Researcher: How does a binder hold a largely helical site where leucines and aromatic rings lie beside charged side chains? The target is a tetratricopeptide repeat protein: MSTMIDNLRAQCGGPRDGALLRFSLGNALSGEGRHAEAVEELRRAVQFDPGYSAAWKLLGKTLVALEDNDAAADAYHHGITAARARGDKQAEKEMTVFLRRLGR

The starting design is an 82-residue minibinder: SEEERRKAEELADALVAIFSKYFPRIWSSIPKADQKFAIKLYAQIAPTKDLEEARELGEKAKRFFEKHDPEGAREVEEALNA

Predicted structure:
């Protein structure tokens, strides 16, 4: 289903560009193991919406896959703040565990 | 027709907006299979310019939100009936 990534990319920079589009594209890229590309899109997602805790979480996980643990920890810190502001205790707890595993 | 294309784009815009509004609050609480289904559905909605296709995708979105967020389902229903 490479057409899903193609469909999402075609919308980038257009009137439907936004946090959900960039998150969805980043999620699809990460699912294919295209981690560097996924990081680029997920950073744009959180630029559109810094409160998007799911995007911060996936950004952190993808950065761990790229062995950039300092950037991953930074992403998880932002994600915890976003999750807390949203009242999402499950996401907050999950990312707290991820941070602890990084030794940060 | 151009009128049908315009209606399709308006419906797609509404559906995209509804996904954008409700995804952040339901994402972590729905099963991974439903997460995958929703992203695939969203990817099909975003480029559509065919009215019949847009309505079929909207019906799928309605069923998804009926399961996961009834308020979102109500907004999809309103968009389908507009």
């Amino acid at each position: 289903m490479s057409t899903m990534i193609d469909n999402l990319r075609a919308q980038c920079g257009g009137p439907r560009d936004g946090a959900l589009l960039r998150f969805s594209l980043g999620n699809a890229l990460s699912g294919e193991g295209r981690h560097a590309e996924a990081v680029e899109e997920l950073r744009r997602a959180v630029q559109f919406d810094p409160g998007y805790s799911a995007a911060w979480k996936l950004l952190g996980k993808t950065l761990v896959a790229l062995e950039d643990n300092d950037a991953a920890a930074d992403a998880y810190h932002h994600g915890i703040t976003a999750a807390r502001a949203r009242g999402d205790k499950q996401a907050e707890k999950e990312m707290t565990v991820f941070l602890r595993r990084l030794g940060r | 027709s151009e009128e049908e294309r315009r209606k399709a784009e308006e419906l797609a815009d509404a559906l995209v907006a509804i996904f954008s509004k409700y995804f952040p609050r339901i994402w972590s609480s729905i099963p991974k299979a439903d997460q995958k289904f929703a992203i695939k559905l969203y990817a099909q909605i975003a480029p559509t310019k065919d009215l019949e296709e847009a309505r079929e995708l909207g019906e799928k979105a309605k069923r998804f939100f009926e399961k996961h967020d009834p308020e979102g389902a109500r907004e999809v229903e309103e968009a389908l009936n507009a």

Modeller: It has to cover the nonpolar surface while giving the polar groups partners, here using its first two helices. All structures and binding effects we discuss are computed, not measured.

Researcher: Do the binder mutations Val16Tyr and Trp27Tyr, both in helix 1, leave binding unchanged?

Modeller: No, predicted binding falls sharply. Val16 only grazes target Arg16, whereas Tyr16 lies against it and hydrogen-bonds to its backbone. Tyr27 meets target Phe23 and Ala54 as tryptophan does, so the contacts don't explain the loss, though the smaller ring may cover them less well.

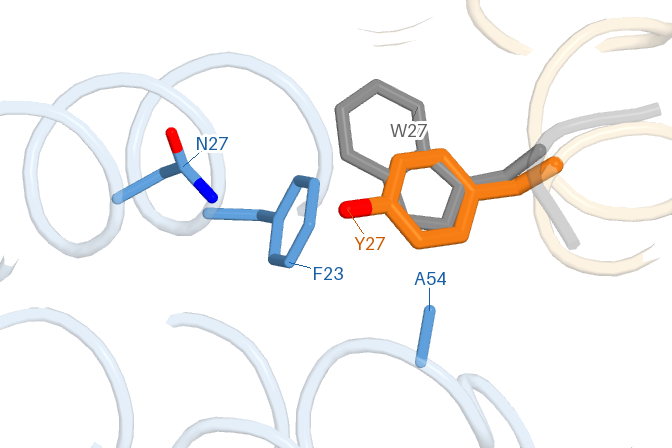
Trp27Tyr beside target Phe23, Asn27 and Ala54, with the old side chain gray, the new one orange and target residues blue. The close-ups each come from a single predicted structure, whose polar contacts are dashed; the text counts only contacts that most of the models share.

Researcher: Does Glu9Tyr in helix 1, with Ile45Asp in helix 2, improve recognition?

Modeller: No, predicted recognition worsens greatly. Glu9's backbone hydrogen-bonds to target Arg16, which Ile45 brushes. The variant has no reliable placement, so its contacts are unknown.

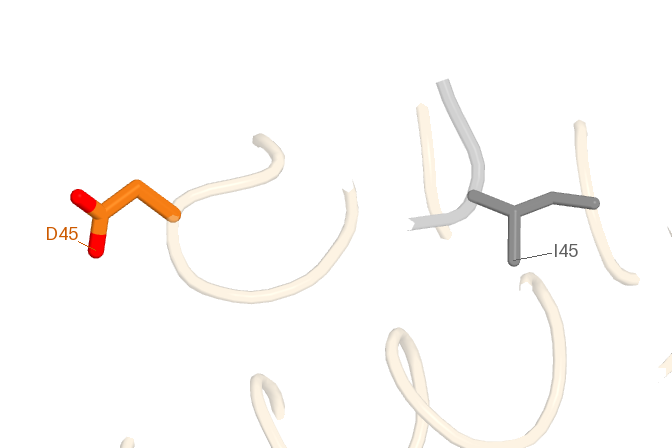
Ile45Asp, laid onto the earlier design's pose, with no target residue close enough to draw.

Researcher: What do Arg25Asp in helix 1 and Ile39Gln in helix 2 do to the strength of the complex?

Modeller: Nothing notable is predicted. Asp25 forms a salt bridge with target Arg86, which Arg25 scarcely reaches. Gln39 hydrogen-bonds to target Asn27 but gives up isoleucine's contact with Ser24. Burying polar groups may cost what these bonds return.

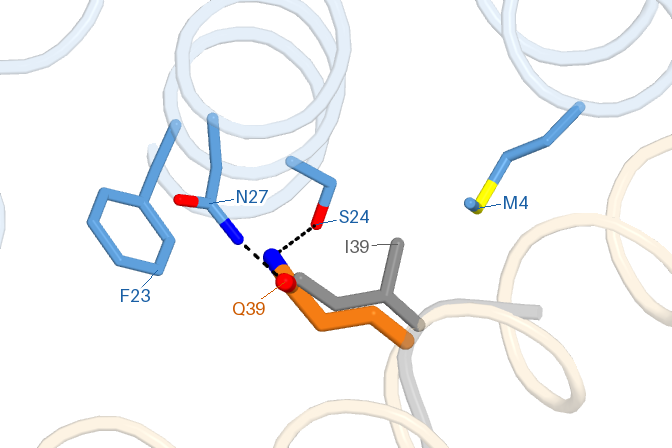
Ile39Gln beside target Ser24 and Asn27.

Researcher: Which way does affinity move with Phe19Ser and Lys40Arg?

Modeller: Upward, in the prediction, making this the running best. Position 19 in helix 1 only skims target Leu20 either way, while Arg40 in helix 2 settles against target Met4, which lysine hardly meets. That may help, but neither mutation is isolated.

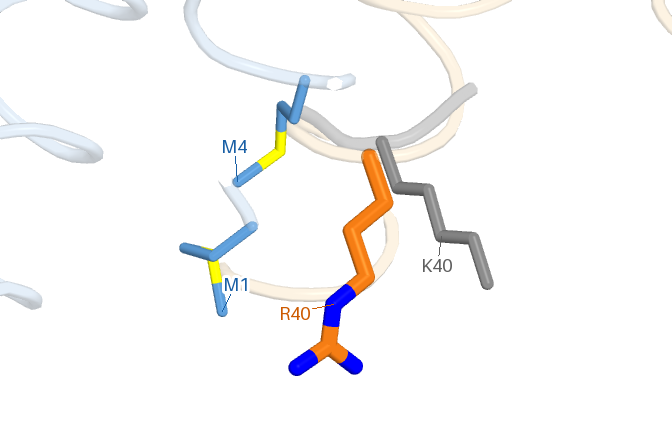
Lys40Arg beside target Met1 and Met4.

Researcher: How do you rate Pro24Trp with Trp27Thr?

Modeller: Most likely very harmful to modelled binding. Trp24 keeps proline's contact with target Tyr52, but Thr27 loses target Phe23 and scarcely reaches Ala54, probably leaving nonpolar surface uncovered. Binder Ile39 picks up that phenylalanine, while Ser20, Arg40 and Tyr42 each lose a contact.

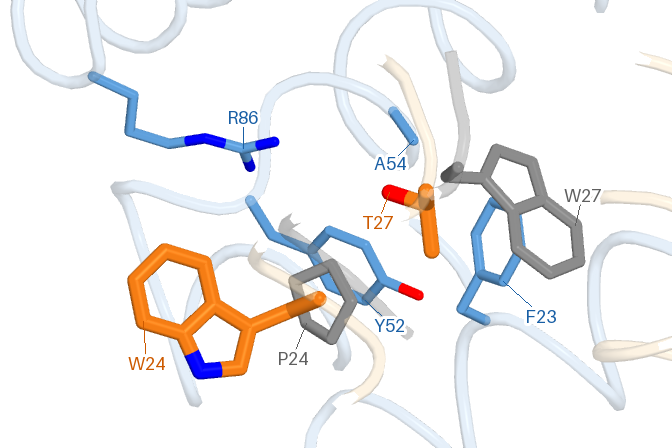
Pro24Trp and Trp27Thr beside target Phe23, Tyr52 and Ala54.

Researcher: Is Asp13Glu with Ile39Tyr better, worse or a tie?

Modeller: Far worse, as computed, with no dependable pose. A longer acid might misalign the helix 1 salt bridge from Asp13 to target Arg16, or tyrosine might crowd target Ser24 and Asn27, where isoleucine rests.

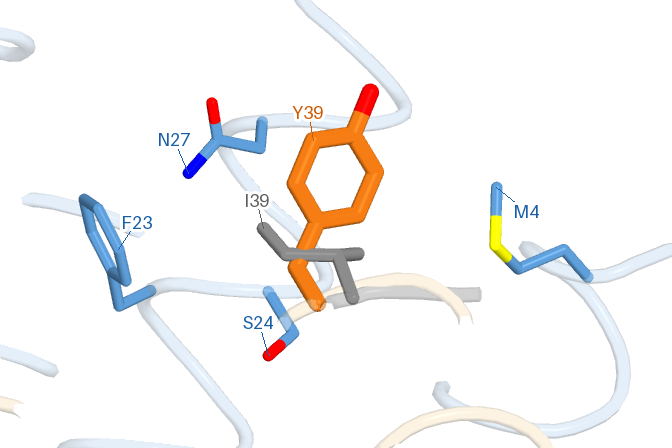
Ile39Tyr beside target Phe23, Ser24 and Asn27.

Researcher: Do Asp13Tyr and Ser28Tyr leave binding unchanged?

Modeller: No, predicted binding drops steeply, and the pose is uncertain. Tyr13 lacks the charge to pair with target Arg16. Little Ser28 hydrogen-bonds to target Asp88 and, through its backbone, Gln90, an arrangement a bulky ring may disrupt.

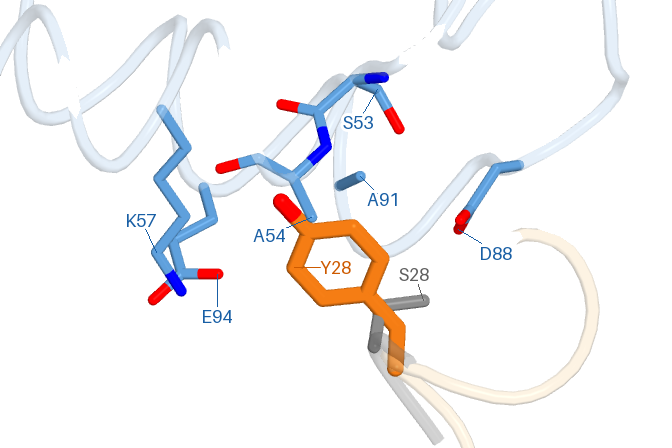
Ser28Tyr beside target Ala54, Asp88 and Ala91.

Researcher: Do the binder's Phe23Val and Tyr42Gly improve recognition?

Modeller: No, modelled recognition worsens. Val23 keeps phenylalanine's contact with target Leu20. Tyr42 in helix 2 spans target Leu8, Leu20, Leu21 and Ser24, whereas glycine holds nothing steadily, probably leaving that leucine patch bare.

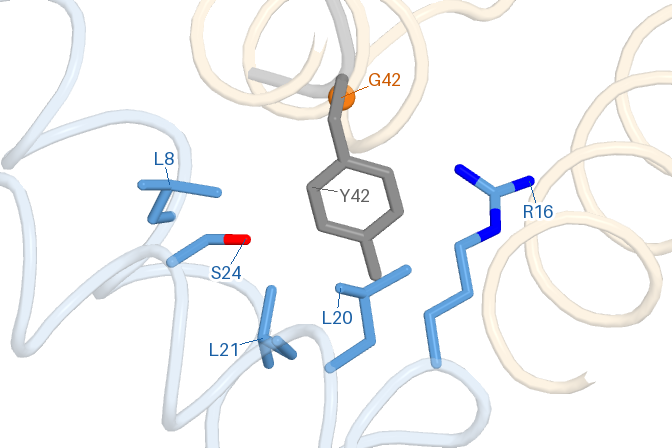
Tyr42Gly beside target Leu8, Leu20, Leu21 and Ser24.

Researcher: What do Tyr42Glu and Ala43Lys do to the complex?

Modeller: They are predicted to weaken it greatly, leaving no trustworthy pose. Ala43 sits against target Met4 and Leu8, next to the leucines under Tyr42. Both mutations would bring charge to a greasy surface, a plausible penalty.

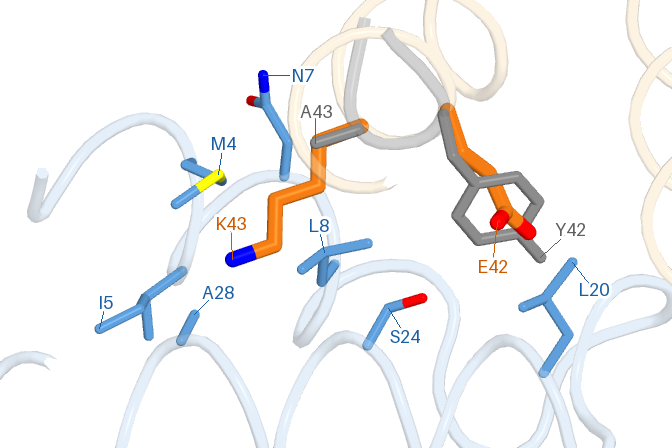
Tyr42Glu and Ala43Lys, laid onto the earlier design's pose, near target Met4, Leu8 and Leu20.

Researcher: Where does affinity go with Ser19Phe and Phe23Leu?

Modeller: Upward, by prediction, so this becomes the running best, with Phe19 restored and Arg40 kept. Both mutated residues only graze target Leu20, a looser contact for position 23. Binder Tyr42 gains a hydrogen bond to target Leu21's backbone, while Ile39 leaves target Asn27. The local contacts don't explain the gain.

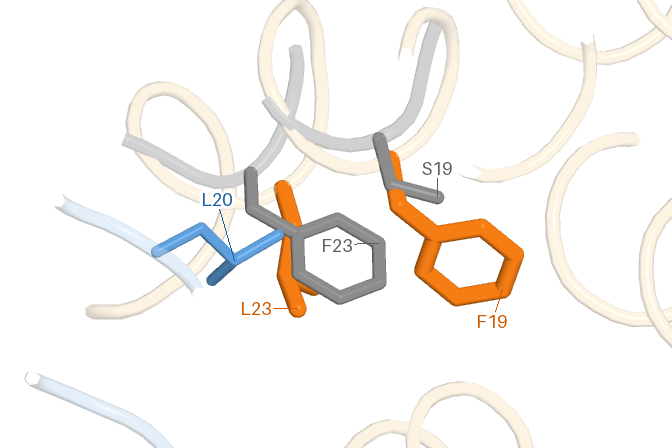
Phe23Leu and Ser19Phe beside target Leu20.

Researcher: How do you rate Arg40Met with Tyr42Leu?

Modeller: Most likely neutral for predicted binding. Met40 rests on target Met4 as arginine does. Leu42 keeps only target Leu20 and loses the hydrogen bond, so tyrosine's wider reach seems dispensable, at least alongside Met40.

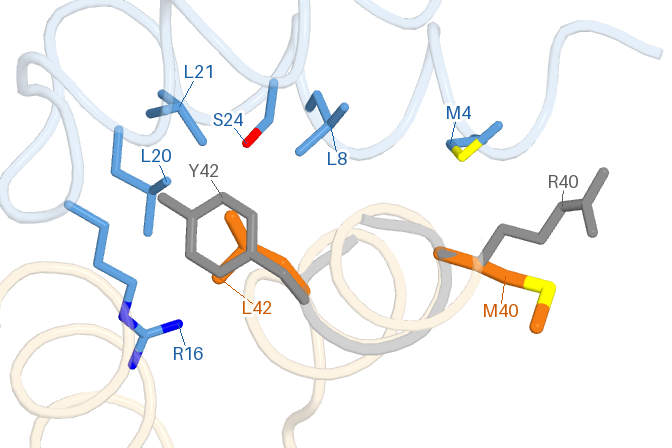
Tyr42Leu and Arg40Met beside target Met4, Leu8 and Leu20.

Researcher: Is Trp27Phe with Arg40Ile better, worse or a tie?

Modeller: Far worse, as modelled. Ile40 retains target Met4. Phe27 holds target Phe23 but loses Ala54, and binder Ser20 leaves target Leu20. A single ring may be too small to replace tryptophan here.

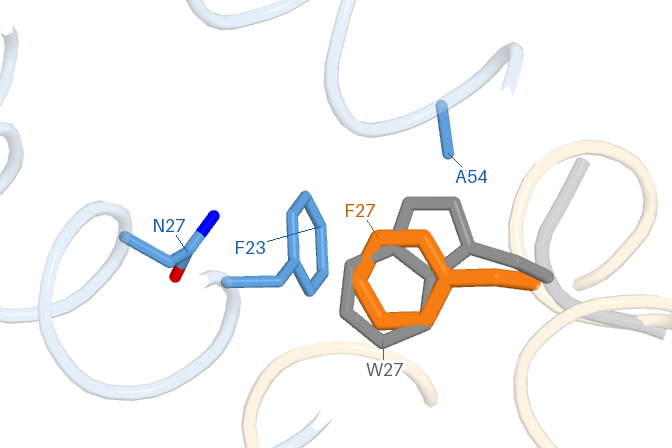
Trp27Phe beside target Phe23 and Ala54.

Researcher: Do Pro24Tyr and Tyr42Met leave binding unchanged?

Modeller: No, expected binding goes far down. Tyr24 adds target Arg86 to Tyr52, and binder Phe19 closes on target Leu20. Met42 keeps only Leu20, but so does the tolerated Leu42, so losing proline's backbone constraint may matter.

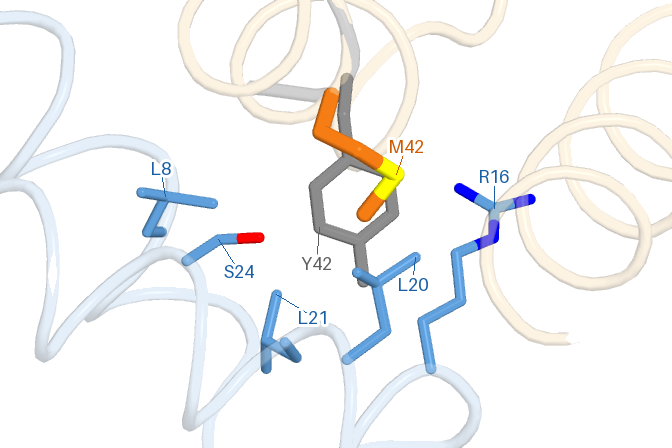
Tyr42Met beside target Leu8, Leu20 and Leu21.

Researcher: Do Tyr42Ser and Ala46Ser, both in helix 2, improve recognition?

Modeller: No, predicted recognition is much poorer. Ser42 merely skims target Leu20 and Ser24. Ser46 keeps the backbone hydrogen bond to target Arg16 but loses Gln11, and binder Pro47 leaves target Asn7. Small polar groups probably cover this surface poorly.

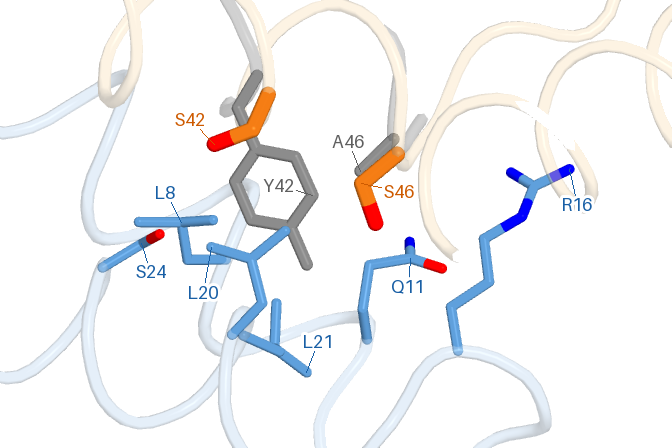
Tyr42Ser and Ala46Ser beside target Gln11, Arg16 and Leu20.

Researcher: What do Ile39Leu and Tyr42Asn do to the complex?

Modeller: They weaken it, in the prediction. Leu39 extends from target Ser24 to Phe23 and Asn27, but Asn42 retains just a faint touch on target Leu20. An amide facing leucines is the likelier liability.

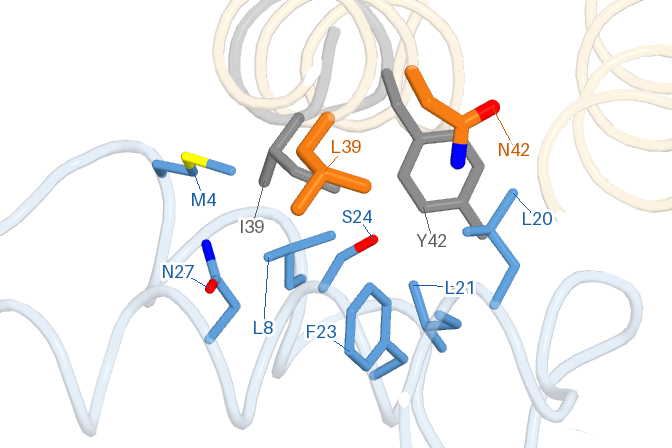
Ile39Leu and Tyr42Asn beside target Leu20, Phe23, Ser24 and Asn27.

Researcher: Which way does affinity move with Ser20Phe and Tyr42Val?

Modeller: Steeply downward, as computed, without a reliable pose. Ser20 in helix 1 already lies against target Leu20, so phenylalanine may not fit, and valine may be too short for the patch tyrosine covers.

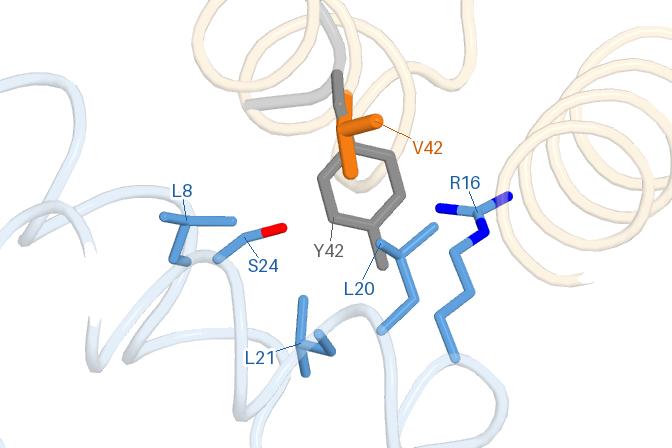
Tyr42Val beside target Leu8, Leu20 and Leu21.

Researcher: How do you rate Ile39Leu with Ala46Leu?

Modeller: Most likely beneficial to predicted binding, and both join the running best. Leu39 adds target Asn27 to Ser24. Leu46 keeps alanine's contacts and also lies along target Arg16. Binder Leu23 closes on target Leu20 as Arg40 eases off target Met4. Broader nonpolar coverage may explain the gain, though neither mutation can claim it alone.

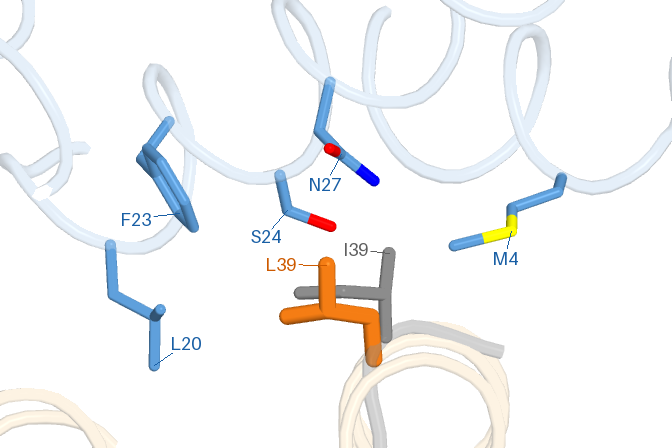
Ile39Leu beside target Ser24 and Asn27.

Researcher: Is Glu9Asp with Arg40Lys better, worse or a tie?

Modeller: A predicted tie. Both preserve charge. Position 9 bonds to target Arg16 through its backbone, which aspartate does too, and position 40 only brushes target Met4 either way. Binder Tyr42 loses target Leu8 without evident cost.

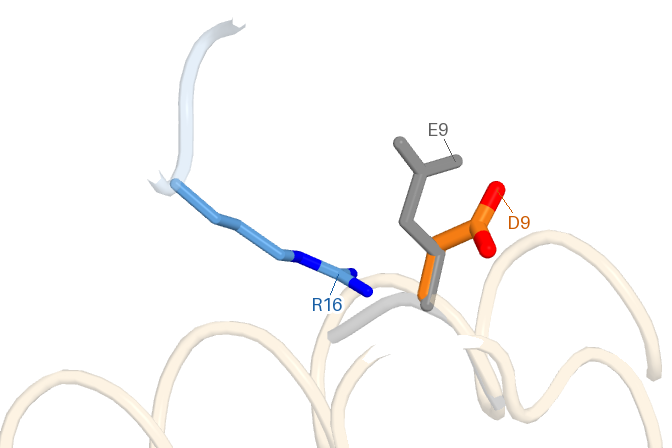
Glu9Asp beside target Arg16.

Researcher: Do Leu39Thr and Tyr42Met leave binding unchanged?

Modeller: No, predicted binding falls a long way. Thr39 hydrogen-bonds to target Asn27 but loses Ser24, and Met42 holds only target Leu20. Binder Leu23 slips off that leucine, and Leu46 trades target Gln11 for Leu21. The new bond apparently cannot offset the thinner packing.

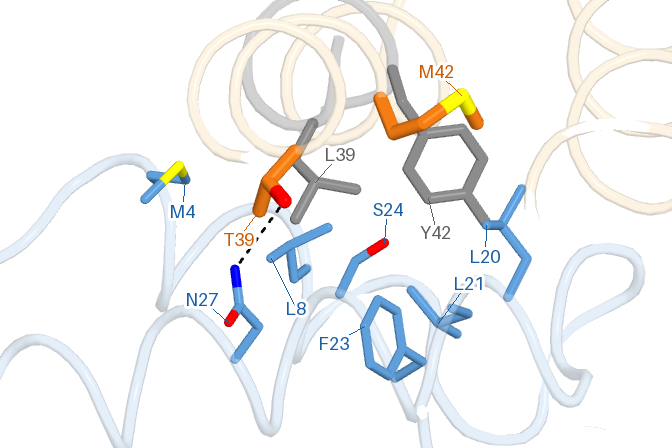
Tyr42Met and Leu39Thr beside target Leu20, Ser24 and Asn27.

Researcher: Which design is best overall?

Modeller: The variant carrying Phe23Leu, Ile39Leu, Lys40Arg and Ala46Leu, which has a confidently modelled interface and is predicted to bind far better than the start: SEEERRKAEELADALVAIFSKYLPRIWSSIPKADQKFALRLYAQILPTKDLEEARELGEKAKRFFEKHDPEGAREVEEALNA

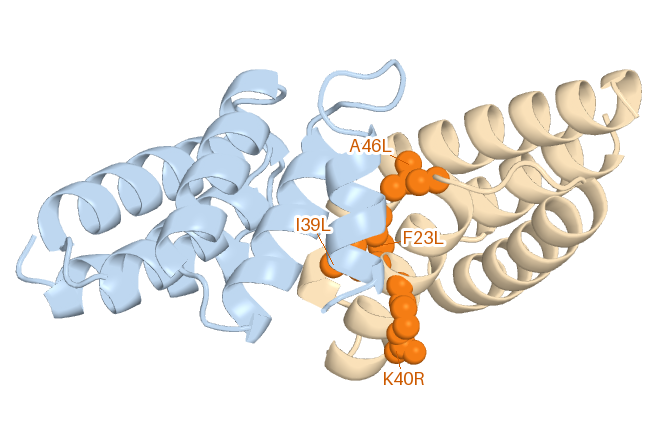
The final complex, target pale blue and binder pale orange, with side chains that differ from the start as orange spheres.

Researcher: What does this target want from a binder?

Modeller: On helix 1, the predictions favor Asp13 pairing with target Arg16, Leu23 against target Leu20, Pro24 against target Tyr52, Trp27 across target Phe23 and Ala54, and a small Ser28 bonding to target Asp88.

On helix 2, they favor nonpolar coverage: Leu39 over target Ser24 and Asn27, Tyr42 or possibly leucine at the leucine patch, Ala43 against target Met4 and Leu8, and Leu46 along target Gln11 and Arg16. The binder's backbone at 9 and 46 also holds that arginine, while position 40 accepts several long side chains.

Because the mutations come in pairs, individual blame remains an inference. Still, the predictions disfavor shrinking Trp27, putting tiny or charged residues or small polar ones at 42, charging 43, and placing aromatic rings at 13, 20, 24 or 28.